The target is nuclear transport factor 2 from Trypanosomatidae: MSFQEIGTGFIRQYYEFFSKNRTQLAGVYRPTSLMTWVGEQIQGGENIMARFANLSFDEALFKTEDIDCHPSLSGGVLVVVNGEVLLKGESHPLKFNDVFHLAQEGSQWYISNQIFRIVGGGGH

The starting design is a 66-residue minibinder: SVNYDFRIMKGSKEGFLKFLEKALKEFKTPEEFELYMKQLLKMVLAPKDYKEKLKILKEFVKKVKQ

Co-folded model of the target and the binder:
């Protein structure tokens, strides 16, 4: 599979799980994973999953608008996503940018780094 | 843009109000501002902290609309 197929496939499955049941994402993170979530740095898959479990919304609907993929020097895949997220109970989506670095452990792909930001806050 | 100081949302009432004053300038209407901030708080805060900061946000917007 090409880096484009790997990145696109991973991202679409990632948001499908996040939208329906984000607890299913535990397996895509590792103790070494580092995520910045709306400006806050979170180290490790356990801490990342704990944060997702303790947010002030139950479900969210993610829709991707753009997905860009590059091979990384480490044999991984760098992915940049633009899209929209609609939180359950809200009427208007928020625009987001999400950056992933995907690394391989055996035959499994996991997120080594992620940066998630809400876009358009005041930036019209 | 206003993305990098979200730790302020977890902080004191005084710090949060100061952030709201700055962020309001980036929006066309108080209604659009309130909607955006409410959702941003949901993305960042645990339920108890969200309820607390949402109260502050609503009071702030009410004052701005007077």

The binder's third helix lies across a hydrophobic patch formed by the target's Trp37, Phe57, Leu87, Leu94, Phe116 and Ile118. Around it are the target's Glu40, loops carrying Ser56, Glu90 and His92, and a glycine-rich tail. All structures and binding effects here are computed, not measured.

Problem: The first step is Val2Gly, at a binder loop residue with no stable target contact. Does predicted binding improve over the starting design?

Solution: No, it is on a par. Glycine makes no lasting contact either, which probably explains the tie. The starting design remains the current lead.

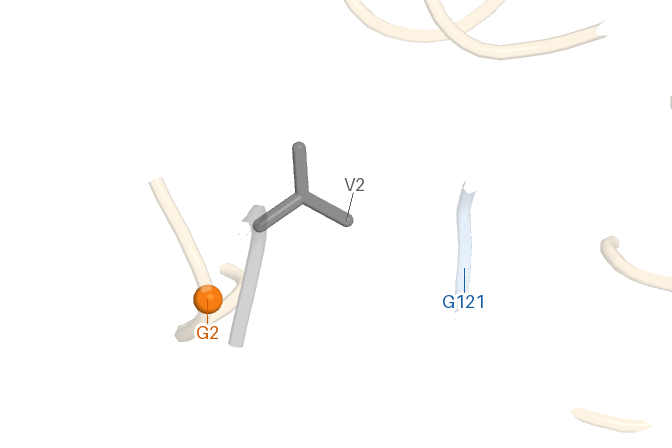
Val2Gly is shown with target Gly121, the old side chain in gray, the new in orange and the target in blue. In every panel, a dashed line is a polar contact in that particular model; the discussion ignores those that don't recur across predictions.

Problem: Binder Gln39, in helix 3, rests against target Glu90 and Leu94 and hydrogen-bonds to the His92 backbone. What is the verdict on Gln39Ser?

Solution: Favorable: predicted binding is much stronger, and this becomes the current lead. Serine keeps the same contacts. Binder Tyr4 and Lys42 gain packing against target Ile118 and Phe57 respectively, while the backbones of binder Lys42 and Met43 lose hydrogen bonds to target Ser56 and Trp37. A shorter side chain may let the helix settle more comfortably.

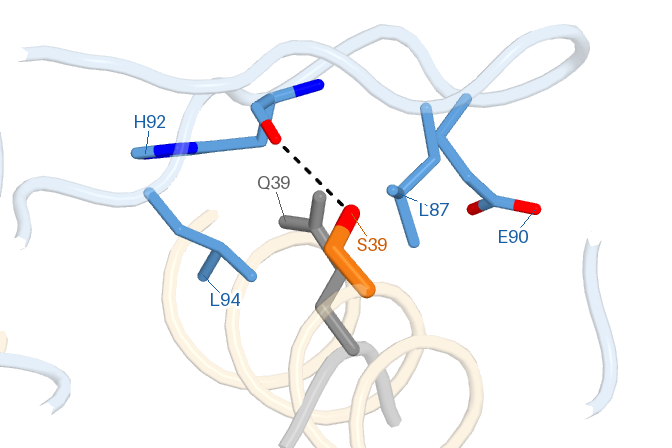
Gln39Ser is shown with target Leu87, Glu90, His92 and Leu94.

Problem: Phe27, in a binder loop, lies against Gly121 and Gly122 of the target's tail. Is Phe27Leu a gain, a loss or neutral?

Solution: A predicted loss. Leucine finds no stable contact, and binder Ser39 and Lys42 lose their packing against target Glu90 and Phe57. Glycines leave their backbone exposed, and a flat ring probably covers it better than a branched side chain.

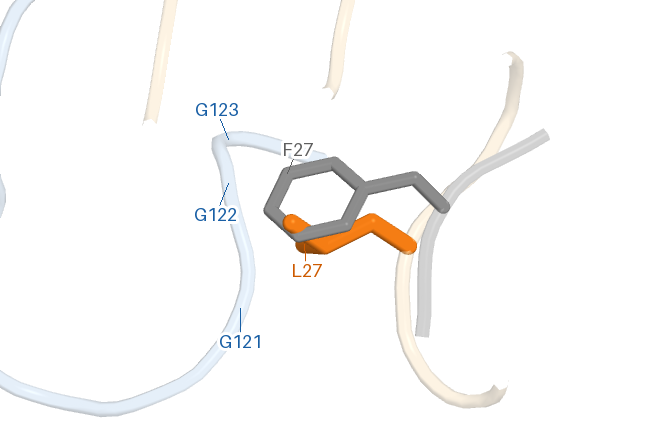
Phe27Leu is shown with target Gly121, Gly122 and Gly123.

Problem: Binder Pro47, at the start of helix 4, only grazes target Asn54, Leu55 and Ser56. Does Pro47Ser improve predicted binding?

Solution: No, it is far worse, and the variant cannot be placed reliably on the target. Such light contacts do not explain this. Proline's rigid ring may shape the preceding binder loop, whose backbone hydrogen-bonds to target Ser56.

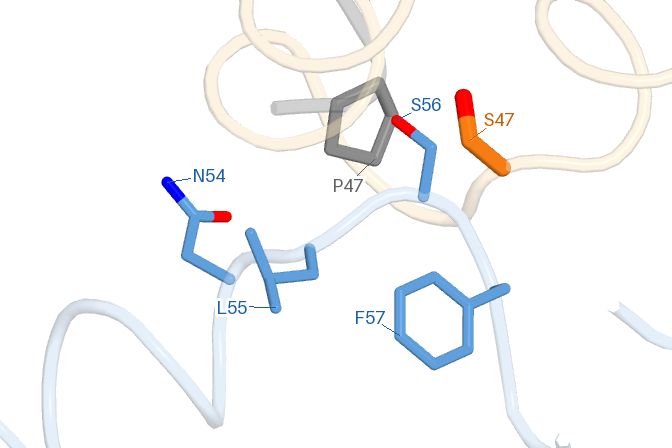
Pro47Ser, laid onto the current lead's pose, is shown with target Asn54, Leu55, Ser56 and Phe57.

Problem: In that binder loop, Ala46 hydrogen-bonds through its backbone to target Ser56. How does Ala46Glu rate: helpful, harmful or neutral?

Solution: Neutral, by prediction. Glutamate keeps the bond and adds packing against target Asn54. The backbone seems to do the work here, and the swap is not kept.

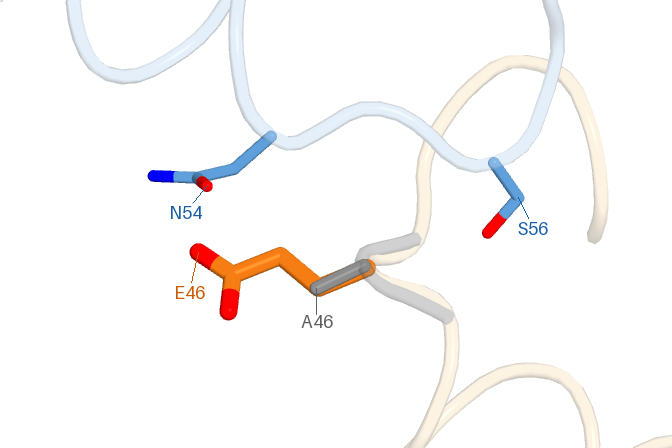
Ala46Glu is shown with target Asn54 and Ser56.

Problem: Binder Glu32, in helix 3, just brushes target His92. Would Glu32Asp help or hurt the interaction?

Solution: Neither, really, in the model. Aspartate lightly touches target His92 and His124. The charge is the same and the contact stays marginal, so the shorter reach probably matters little.

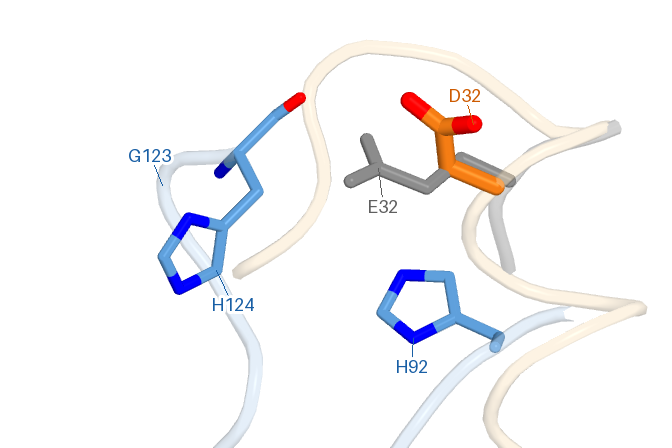
Glu32Asp is shown with target His92, Gly123 and His124.

Problem: Binder Met43, in helix 3, nestles among target Trp37, Phe57, Leu87, Leu94 and Phe116. Compared with the current lead, does Met43Leu improve predicted binding?

Solution: No, the two are on a par, and methionine stays. Leucine trades target Phe116 for Ile118 and keeps the other partners, suggesting that this patch accepts either of these similarly sized hydrophobic side chains.

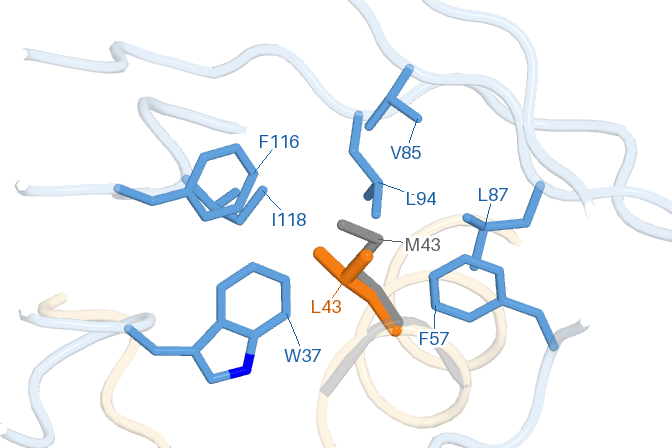
Met43Leu is shown with target Trp37, Phe57, Val85, Leu87, Leu94, Phe116 and Ile118.

Problem: Binder Arg7, in helix 1, hydrogen-bonds to the backbone of target Gly39. What is the verdict on Arg7His?

Solution: Indifferent: no real change is predicted. Histidine only skims target Gly39 and Glu40, and binder Ser39 loses its packing against target Glu90. Arginine's bond apparently adds little, perhaps because water can replace it.

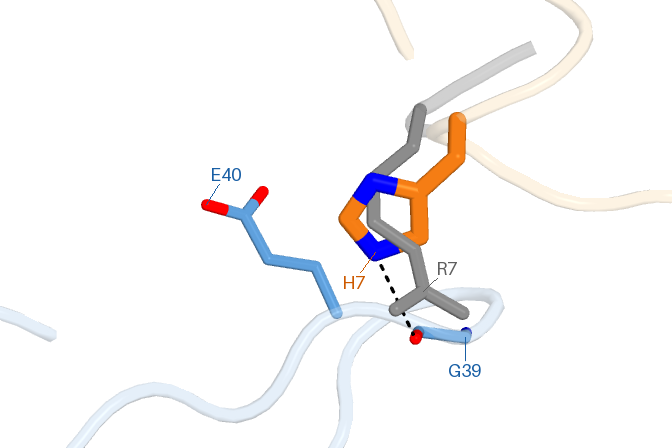
Arg7His is shown with target Gly39 and Glu40.

Problem: Binder Tyr50, in helix 4, leans on target Ser56. Is Tyr50Ile a gain, a loss or neutral?

Solution: Neutral for computed binding. Isoleucine hardly reaches Ser56, and binder Ser39 and Lys42 ease off target Glu90 and Phe57. Those two contacts also vanish with Phe27Leu, so that earlier loss more likely reflects the missing Phe27 ring.

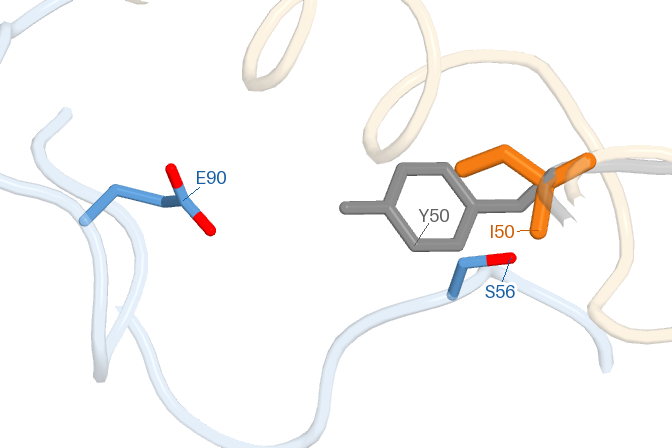
Tyr50Ile is shown with target Ser56 and Glu90.

Problem: Binder Leu35, in helix 3, sits against target His92. Does Leu35Ala make predicted binding stronger?

Solution: No, it stays about the same. Alanine still meets His92, and binder Lys28 gains contact with target His124. The outer part of the leucine appears dispensable.

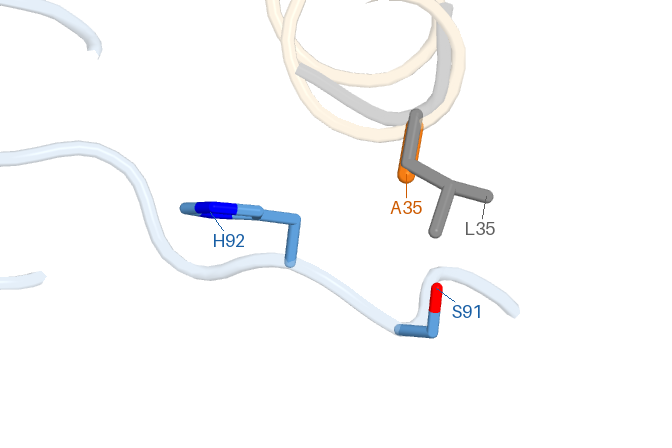
Leu35Ala is shown with target Ser91 and His92.

Problem: This step returns to the binder's loop residue Phe27, which covers target Gly121 and Gly122. How does Phe27Val rate: helpful, harmful or neutral?

Solution: Harmful, with a large predicted drop. No trustworthy bound structure emerges, so the new contacts are unknown. Short, branched valine presumably cannot replace the ring's broad face.

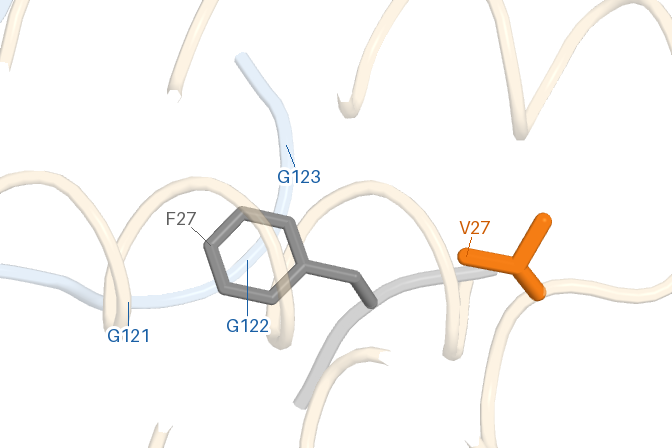
Phe27Val, laid onto the current lead's pose, is shown with target Gly121, Gly122 and Gly123.

Problem: Binder Val44, at the end of helix 3, touches target Val38. Would Val44Leu help or hurt?

Solution: Neither, according to the prediction, so valine stays. Leucine reaches both Val38 and Trp37 of the target, and binder Phe6 also meets Trp37. The extra contacts may be too peripheral to matter.

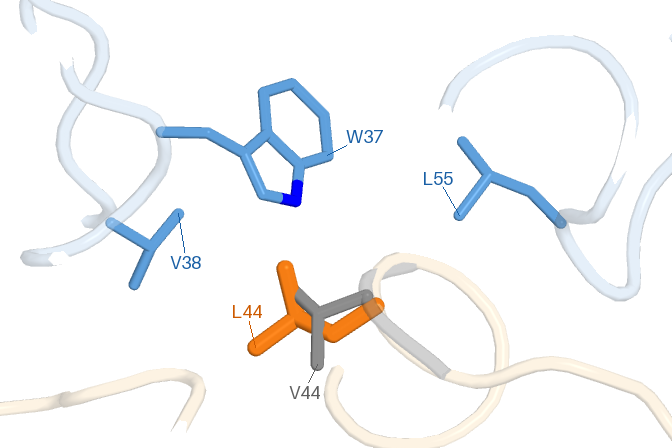
Val44Leu is shown with target Trp37, Val38 and Leu55.

Problem: Binder Pro47 opens helix 4 in faint contact with target Asn54, Leu55 and Ser56. Does Pro47Ala improve on the current lead?

Solution: No, predicted binding declines sharply, and the binder's placement becomes uncertain. Nonpolar, helix-friendly alanine fares as poorly as serine, which points toward proline's backbone restraint as the feature that counts.

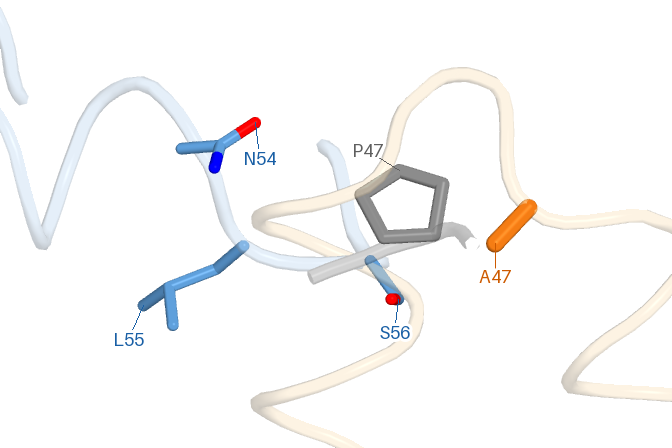
Pro47Ala, laid onto the current lead's pose, is shown with target Asn54, Leu55 and Ser56.

Problem: Binder Phe6, in helix 1, presses against target Val38, Glu40 and Arg51 and shares a backbone-to-backbone hydrogen bond with Val38. What is the verdict on Phe6Ala?

Solution: Favorable: stronger predicted binding, so the swap joins Gln39Ser in the current lead. Alanine keeps only the Val38 bond and packing. Binder Lys10 gains a salt bridge to target Glu40, though it also nears the like-charged Arg51, and binder Glu32 hydrogen-bonds to target His92. Binder Ser39 and Lys42 lose packing against target Glu90 and Phe57. Removing the ring may free Glu40 to pair with the lysine.

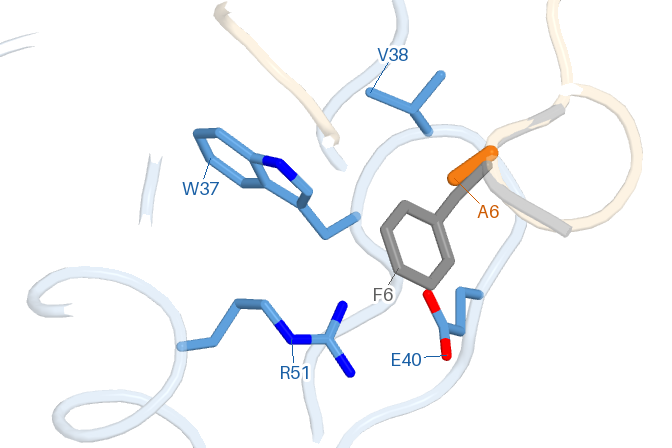
Phe6Ala is shown with target Trp37, Val38, Glu40 and Arg51.

Problem: Binder Ser39, in helix 3, now hydrogen-bonds to the target's His92 backbone and touches Leu94. Is Ser39Met a gain, a loss or neutral?

Solution: A large predicted loss, with no dependable model of the complex. Methionine cannot make the side-chain hydrogen bond available to both serine and glutamine, and its length may also crowd the site.

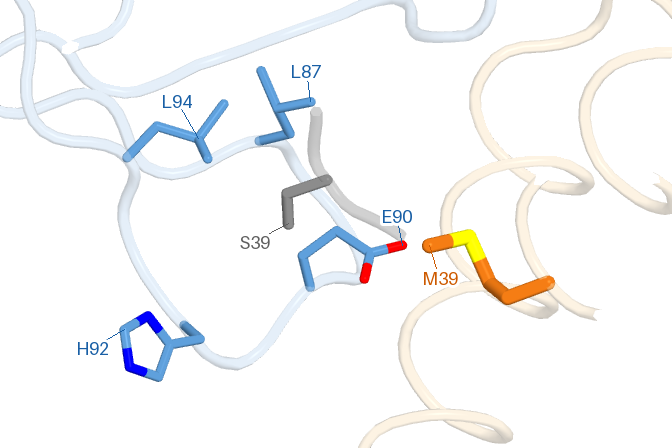
Ser39Met, laid onto the current lead's pose, is shown with target Leu87, Glu90, His92 and Leu94.

Problem: The binder's loop residue Phe27 still rests on target Gly121 and Gly122. Does Phe27Ser make predicted binding better?

Solution: No, it is worse. Serine holds no lasting contact, and binder Lys42 loses its packing against target Leu87. The missing ring is again the likely cause, though the contacts do not explain why valine costs more.

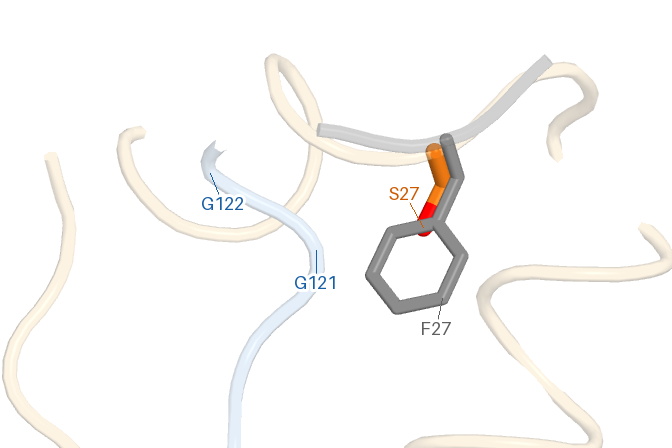
Phe27Ser is shown with target Gly121 and Gly122.

The best design carries Phe6Ala and Gln39Ser, has a confidently modelled interface, and is predicted to bind far better than the start: SVNYDARIMKGSKEGFLKFLEKALKEFKTPEEFELYMKSLLKMVLAPKDYKEKLKILKEFVKKVKQ

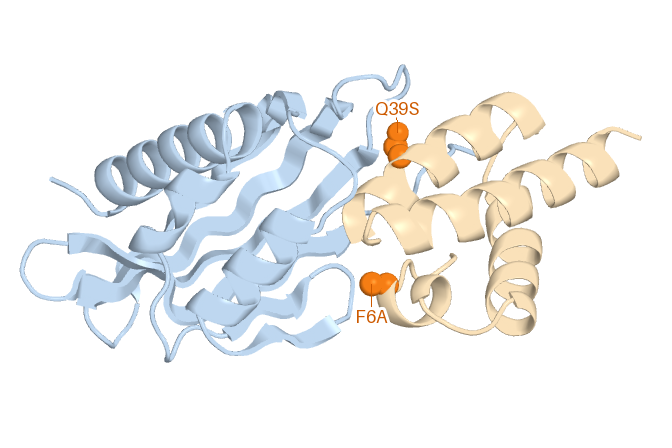
The final complex is shown with the target in pale blue, the binder in pale orange and the side chains changed from the start as orange spheres.

For this target, the predictions favor a binder with a small hydrogen-bonding side chain at position 39, facing the target's His92 backbone, and phenylalanine at 27, against the glycine tail. They also favor proline at 47, just after the loop that holds target Ser56, and alanine over phenylalanine at 6, beside target Val38 and Glu40. Either methionine or leucine at 43 suits the central hydrophobic patch, and binder positions 2, 7, 32, 35, 44, 46 and 50 tolerate the swaps tried without benefit. The predictions argue against a long side chain at 39, especially a nonpolar one, and against giving up either Phe27 or Pro47.